# Shaping a helical minibinder against a LytTr domain protein

A lone tyrosine stood among the leucines and isoleucines of a helix at the target site, with a charged, proline-rich tail close by. The target was a LytTr DNA-binding domain protein from Deltaproteobacteria bacterium ADurb.BinA014, and the binder was a 65-residue, two-helix miniprotein. All structures and binding outcomes described here were computed rather than measured.

Target sequence, possibly one domain of the protein: MQKKPRPADPDVLYSAILKLVSPLKPVPCQAVGSMIFVNPEEIAFITTVPGGLDIVDINNARWKRFDTLTALAEKFKIDPLFFKASRSEIINLRQVRALFVTPTSTREVSFKSLPADVRVSIADSSYAAFKKAMGISDKADAALKFEPKGRSKNAKK

Starting binder: SRIEELIEDMRAYYYRIWQLHEKYKSIYAQGDSEEAVEELERILKEILELMAKYQAAKKELEALQ

Predicted complex (target, then binder):
């Protein structure tokens, strides 16, 4: 019997996968006295703030954009990276680290290169679509462990 | 709508492809044992099937627009 040769190198496979999706254009953001262009693959999430949006990248840097979440979500509508988690936030699905159930039965996600306490809530109305996008079965969802109560209410502040 | 359904399906296929690629890369780095090569082949087959599903959904989406 002969040994099977190794399948394709992971880098060759990576390149083949990238051909499925055209490269995203950099996202222009406001800086003090200038404009910067954020790589969409390096965005962790986008959140509403007074006056516009904060774009939070994988280095925990925040970049301003003077836009509405709805307008930006329409721009990303067919982009497989971005998922509108709620009325107030869009997340990059490739940057999600973990899914949590809070003591009040809400779902939150953390991000791969950000502190675990940097989280985005998934609205109940969006959760079925989120599970489908992430491949989360109803069994796996039901097995999620509730976080301990009282974590966020430390009176010693 | 069918357009929204196709977009959701494409998103799911894309995410699963990238999950499998991370697993493939991890196993590839472990060496070339018979078990590792068989697992790599199984993962590669699944990636190729998902890529075909993604491309079919994309083609249908383009025809509807």
């Amino acid at each position: 019997m002969q040994k099977k040769p190794r399948p394709a190198d992971p880098d060759v496979l990576y390149s083949a996968i990238l051909k499925l999706v055209s490269p995203l254009k950099p996202v222009p953001c406001q800086a003090v006295g200038s404009m910067i262009f954020v790589n969409p693959e390096e965005i962790a999430f986008i959140t509403t703030v007074p006056g516009g949006l904060d774009i939070v990248d994988i280095n925990n840097a925040r970049w301003k954009r003077f836009d509405t979440l709805t307008a930006l979500a329409e721009k990303f509508k067919i982009d497989p990276l971005f998922f509108k988690a709620s009325r107030s936030e869009i997340i990059n699905l490739r940057q999600v680290r973990a899914l949590f159930v809070t003591p009040t039965s809400t779902r939150e996600v953390s991000f791969k290169s950000l502190p675990a306490d940097v989280r985005v809530s998934i609205a109940d109305s969006s959760y079925a679509a989120f599970k489908k996008a992430m491949g989360i079965s109803d069994k796996a969802d039901a097995a999620l462990k509730f976080e301990p109560k009282g974590r966020s209410k430390n009176a010693k502040k | 709508s069918r357009i929204e359904e196709l977009i959701e399906d494409m998103r799911a296929y894309y995410y699963r492809i990238w999950q499998l690629h991370e697993k493939y890369k991890s196993i590839y780095a472990q060496g070339d044992s018979e078990e590792a090569v068989e697992e790599l082949e199984r993962i590669l087959k699944e990636i190729l099937e998902l890529m075909a599903k993604y491309q079919a959904a994309k083609k249908e989406l383009e025809a509807l627009q």

Each mutant was made from, and compared with, the best design so far, called the template. Mutation labels always refer to the binder.

## 1. E8N

The predicted consequence of E8N was preserved binding. In the binder's first helix, Glu8 only grazed target Ala129 and Lys132, and asparagine did likewise. The negative charge seemed dispensable, and the template was unchanged.

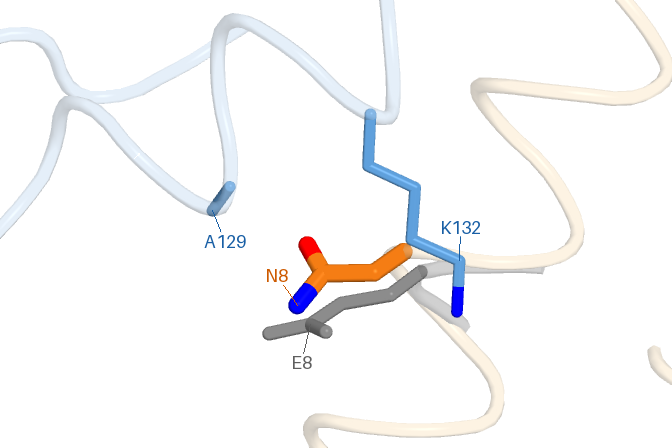
E8N near target Ala129 and Lys132, with the old side chain gray, the new one orange and target residues blue. Each close-up shows one of several predicted models, with close polar atoms joined by dashes; the text goes by what most predictions agree on, which may be fewer bonds.

## 2. R11K

Taken alone, the R11K mutant was predicted to bind about as tightly as the template. Arg11, in the first helix, lay against target Pro80, Phe83 and Ala133 and hydrogen-bonded to the backbone of Phe82. Lysine kept the Pro80 and Phe82 contacts and added a bond to the target's Asp79 backbone, perhaps offsetting the lost packing. Arginine stayed.

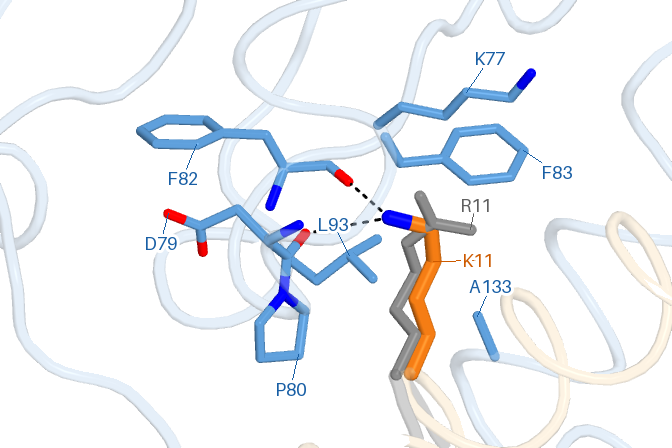
R11K with target Asp79, Pro80, Phe82, Phe83 and Ala133.

## 3. D9W

D9W, in the first helix, had a neutral influence on modelled binding. Tryptophan gave up the salt bridge from Asp9 to target Lys132 and found no steady partner. Binder Tyr15 gained a hydrogen bond to the backbone of target Met134, which may have compensated. The mutation was not kept.

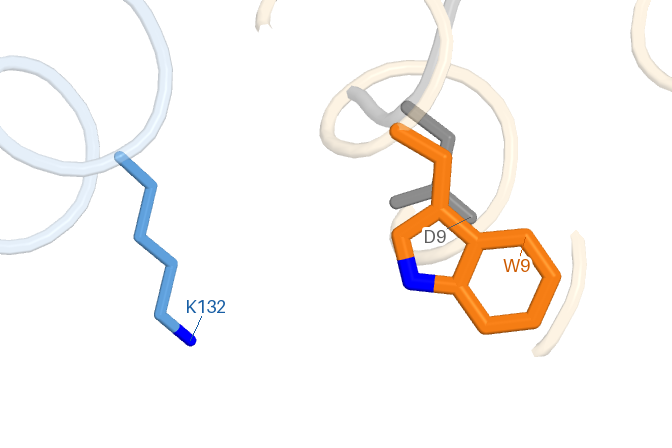
D9W beside target Lys132.

## 4. E41Q

The E41Q mutant's computed affinity was about the same as the template's. Glu41, in the second helix, formed a salt bridge with target Lys4, whereas glutamine merely brushed the tail. A new bridge between binder Asp32 and target Arg6 possibly made up the difference. Glutamate remained.

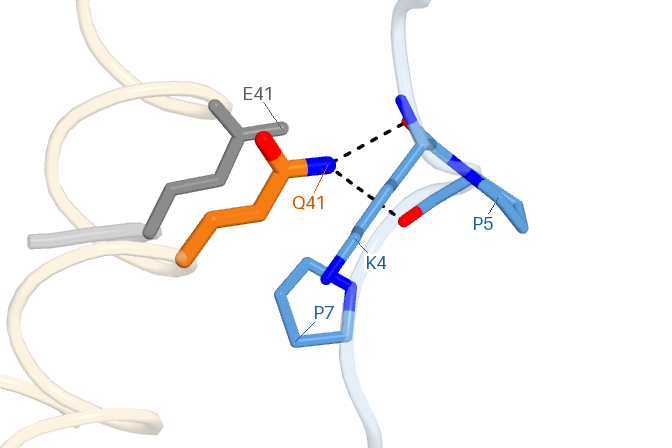
E41Q with target Lys4, Pro5 and Pro7.

## 5. H21Y

H21Y strengthened predicted binding. His21, in the first helix, hydrogen-bonded to the backbone of target Pro10 and rested on Leu13, Tyr14 and Ile17. Tyrosine preserved all of this and also packed against Pro10, while the binder's own Tyr14 gained contact with target Leu20. The larger ring probably covered this nonpolar surface better while still supplying a hydrogen-bond donor. This mutant became the template.

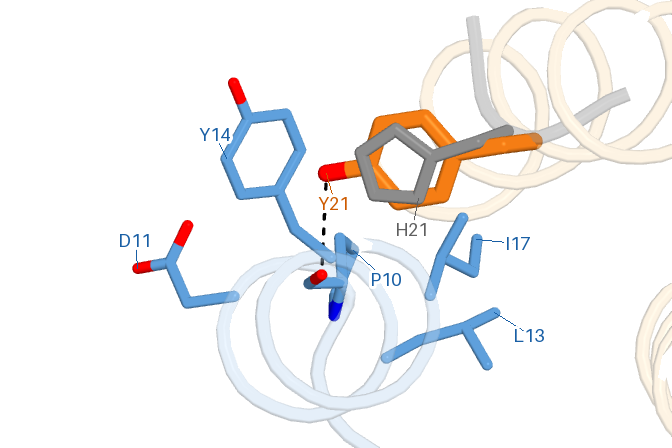
H21Y among target Pro10, Leu13, Tyr14 and Ile17.

## 6. D9Q

On its own, D9Q was expected to bind less tightly than the template. Glutamine lost the salt bridge to target Lys132. Despite gains elsewhere, binder Arg11 and Tyr15 also left target Leu93, and binder Tyr14 left target Leu20. Since tryptophan had removed the same bridge without penalty on the earlier template, these wider shifts may have mattered more. Asp9 stayed.

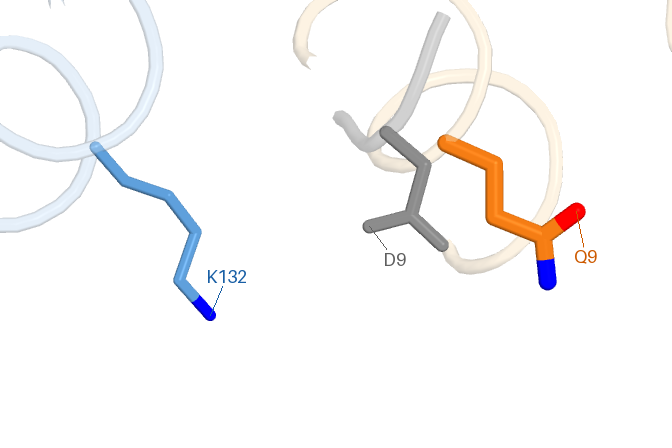
D9Q beside target Lys132.

## 7. K25M

K25M, in the first helix, disfavored binding in the model. Both lysine and methionine packed on target Pro10, so the local contact did not explain the decline. Some contacts formed elsewhere, while binder Tyr14 and Tyr24 lost their packing on target Leu20 and Ala8, respectively. Lysine was retained.

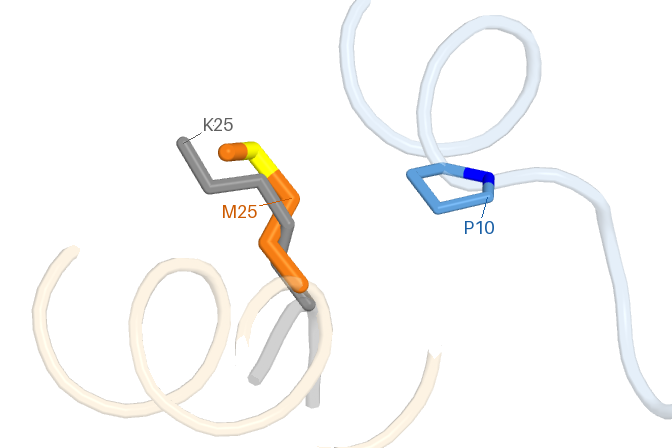
K25M against target Pro10.

## 8. E8M

The E8M mutant's predicted affinity was lower than the template's. Glu8 here lay against target Lys132, and methionine reached Ala129 as well. However, binder Arg11 and Tyr15 lost target Leu93, and binder Tyr14 lost target Leu20, as with D9Q. Extra nonpolar contact at this position apparently could not repay those losses, and the mutation was dropped.

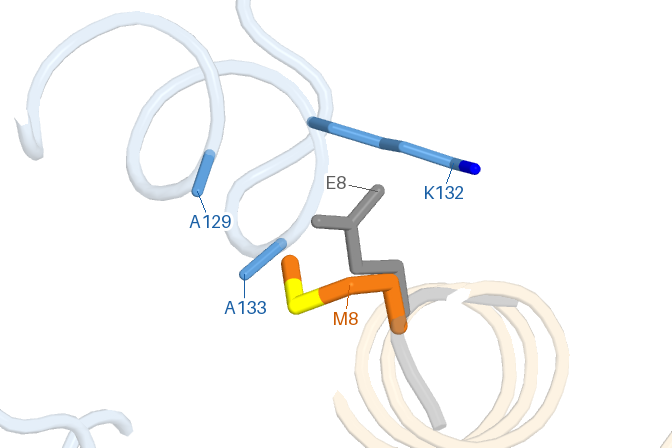
E8M with target Ala129, Lys132 and Ala133.

## 9. V37N

The modelled consequence of V37N was stronger binding. Val37, in the second helix, touched only target Pro7. Asparagine kept that contact and both packed against and hydrogen-bonded to target Arg6, although binder Tyr24 lost touch with Pro7. A small amide plausibly suited the charged tail better than a purely nonpolar group. The new template carried H21Y and V37N.

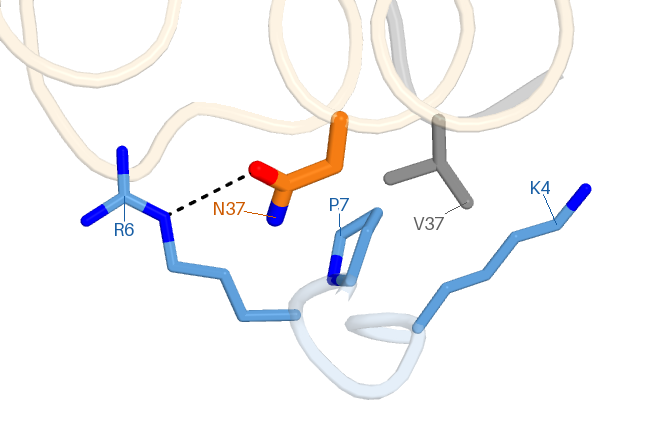
V37N with target Lys4, Arg6 and Pro7.

## 10. Y15W

The Y15W mutant was predicted to bind far less tightly than the template. Tyr15, in the first helix, nestled against target Leu81, Leu93 and Met134. Tryptophan lost both leucines and lay on Met134 and Gly135 instead, while binder Arg11 lost target Leu93 and its bond to the Pro80 backbone. The double ring was probably too bulky for this hydrophobic patch. Tyrosine remained.

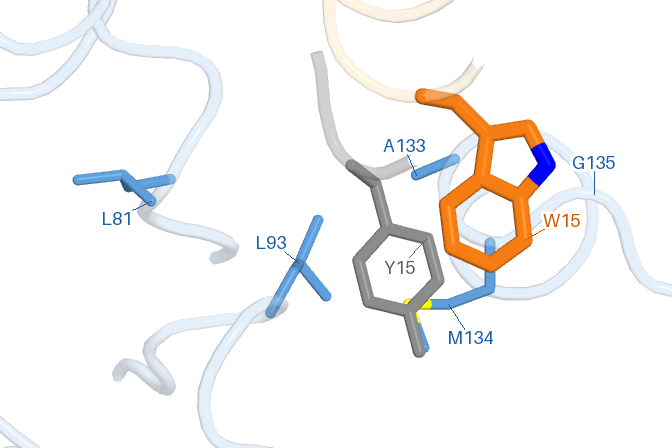
Y15W among target Leu81, Leu93, Met134 and Gly135.

## 11. N37Y

N37Y, facing the target's tail, disfavored predicted binding. Tyrosine still touched target Arg6 but lost asparagine's hydrogen bond to it and the packing on Pro7. In the binder's loop, Gly31 lost its backbone bond to Arg6, and Asp32 exchanged packing for a salt bridge. The ring seemed to disturb how this arginine was held, and Asn37 stayed.

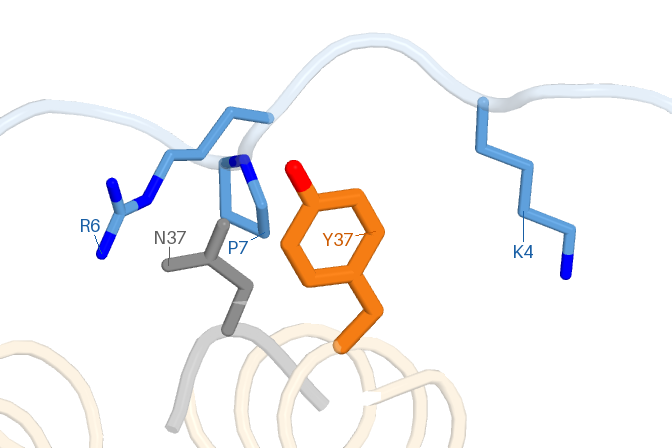
N37Y with target Lys4, Arg6 and Pro7.

## 12. Y14M

The Y14M mutant's computed affinity was higher than the template's. Binder Tyr14, in the first helix, packed on target Leu20, Val21, Pro80 and Leu81, and methionine kept all but Pro80. The contacts alone did not explain the gain, though a flexible nonpolar chain may have fitted these aliphatic residues better than a rigid ring. Y14M joined the template.

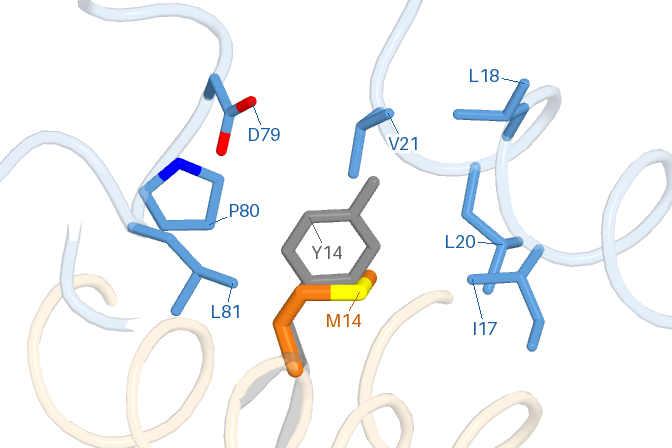
Y14M among target Leu20, Val21, Pro80 and Leu81.

## 13. Y28S

Y28S preserved predicted binding. Tyr28, late in the first helix, packed on target Arg6, Asp9 and Pro10 and made a backbone hydrogen bond to Arg6. Serine kept that bond and the Pro10 contact, and added its own bond to Arg6 as binder Asn37 lost one. One polar partner apparently stood in for another. The template was unchanged.

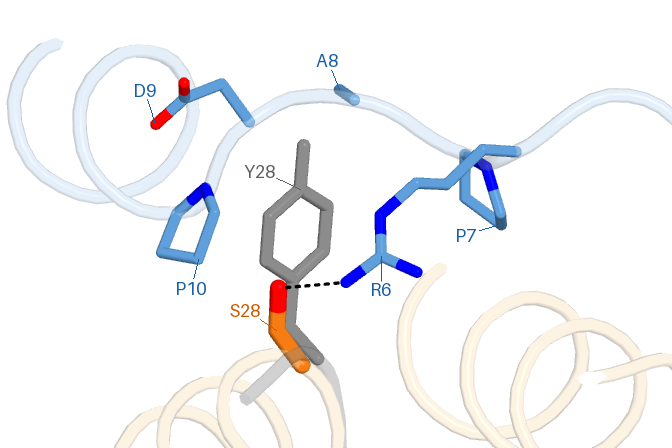
Y28S along target Arg6, Asp9 and Pro10.

## 14. S26E

Taken alone, S26E was expected to bind about as tightly as the template. Neither serine nor glutamate at this first-helix position made steady contact with the target, so the added charge presumably had little to act on. Serine stayed.

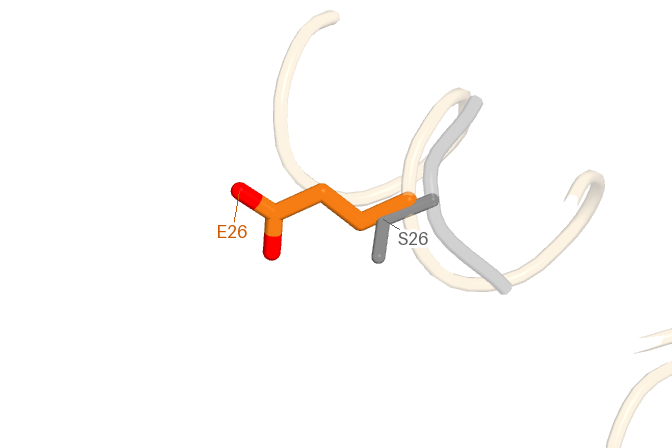
S26E, with no target residue close enough to be drawn.

## 15. E8N

E8N again had a neutral influence on modelled binding. In this template, Glu8 both packed on target Lys132 and formed a salt bridge with it. Asparagine kept only the packing, suggesting that the bridge contributed little. The mutation was not carried forward.

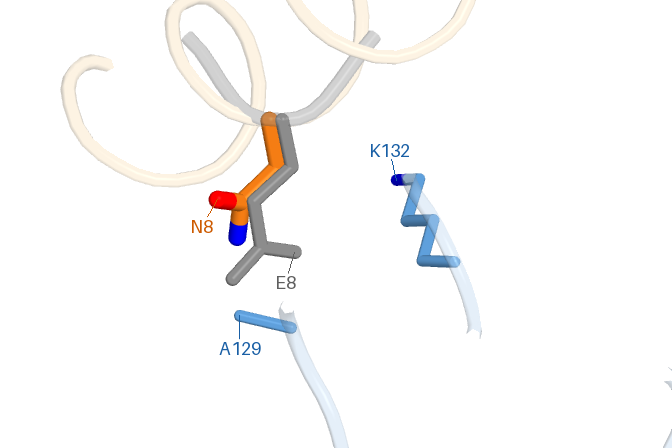
E8N near target Ala129 and Lys132.

## 16. Y15L

The Y15L mutant's predicted affinity was lower than the template's. Leucine kept tyrosine's contacts with target Leu93 and Met134 and added Leu81, so lost partners could not explain the result. Together with Y15W, this suggested that the patch was sensitive to shape, with a single ring fitting best. Tyr15 was retained.

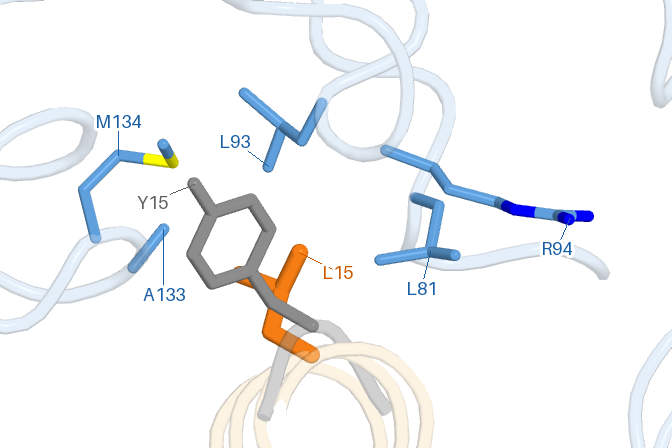
Y15L among target Leu81, Leu93 and Met134.

## 17. I17V

The computed consequence of I17V was preserved binding. Binder Ile17, in the first helix, touched the target's own Ile17, and valine did too, while binder Tyr54 gained contact with target Val21. Either branched side chain seemed adequate. Isoleucine remained.

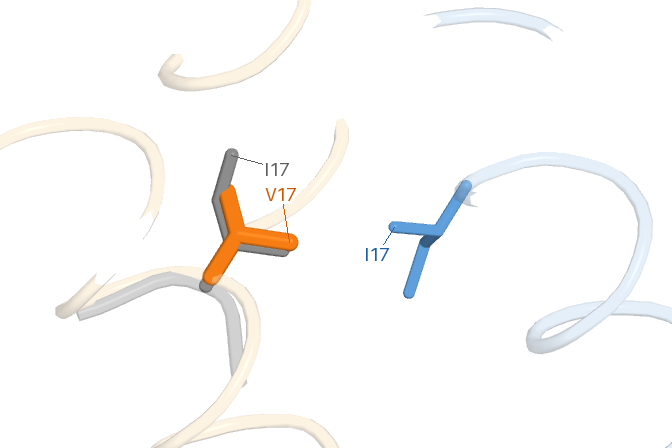
I17V against target Ile17.

## 18. Y28I

The Y28I mutant was predicted to bind about as tightly as the template. Isoleucine packed on target Arg6 and Pro10 but lost the Asp9 contact and the backbone bond to Arg6. As with serine, the aromatic ring appeared dispensable. The template was unchanged.

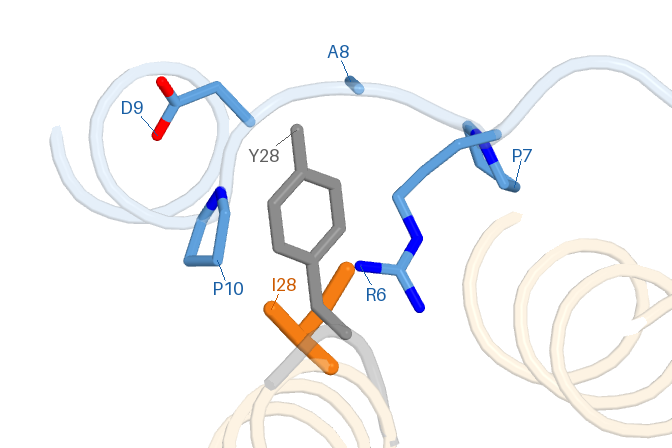
Y28I along target Arg6, Asp9 and Pro10.

## What the target wanted from a binder

The best design carried H21Y, V37N and Y14M. It was predicted to bind far better than the starting design, and its interface was modelled with confidence.

Final binder: SRIEELIEDMRAYMYRIWQLYEKYKSIYAQGDSEEANEELERILKEILELMAKYQAAKKELEALQ

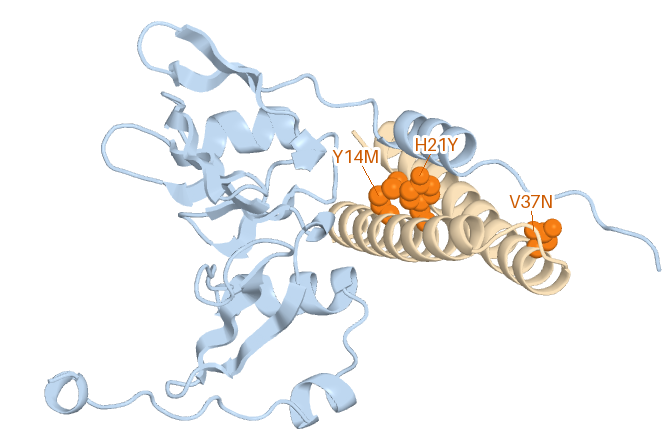
The final complex, with the target pale blue, the binder pale orange and side chains that differ from the start as orange spheres.

The predictions favored nonpolar coverage of the target helix spanning Pro10 to Val21. Binder position 21 did better with tyrosine, which combined packing with a backbone hydrogen bond, and position 14 with flexible methionine. Binder Trp18, Tyr24, Leu44, Met51 and Tyr54 also covered this helix, though they were never varied.

Against target Leu93 and Met134, the predictions favored tyrosine at binder position 15, with Arg11 packed alongside. At the target's tail, they favored a small polar side chain, Asn37, able to hydrogen-bond to Arg6.

Binder positions 11, 17, 26, 28 and 41 tolerated the replacements tried, and individual salt bridges often seemed expendable. The predictions argued against leucine and especially tryptophan at binder position 15, tyrosine at 37, methionine at 8 or 25, and glutamine at 9. Several of these mutants loosened the packing on target Leu20 or Leu93, so the models favored protecting those contacts over adding new ones at the margins.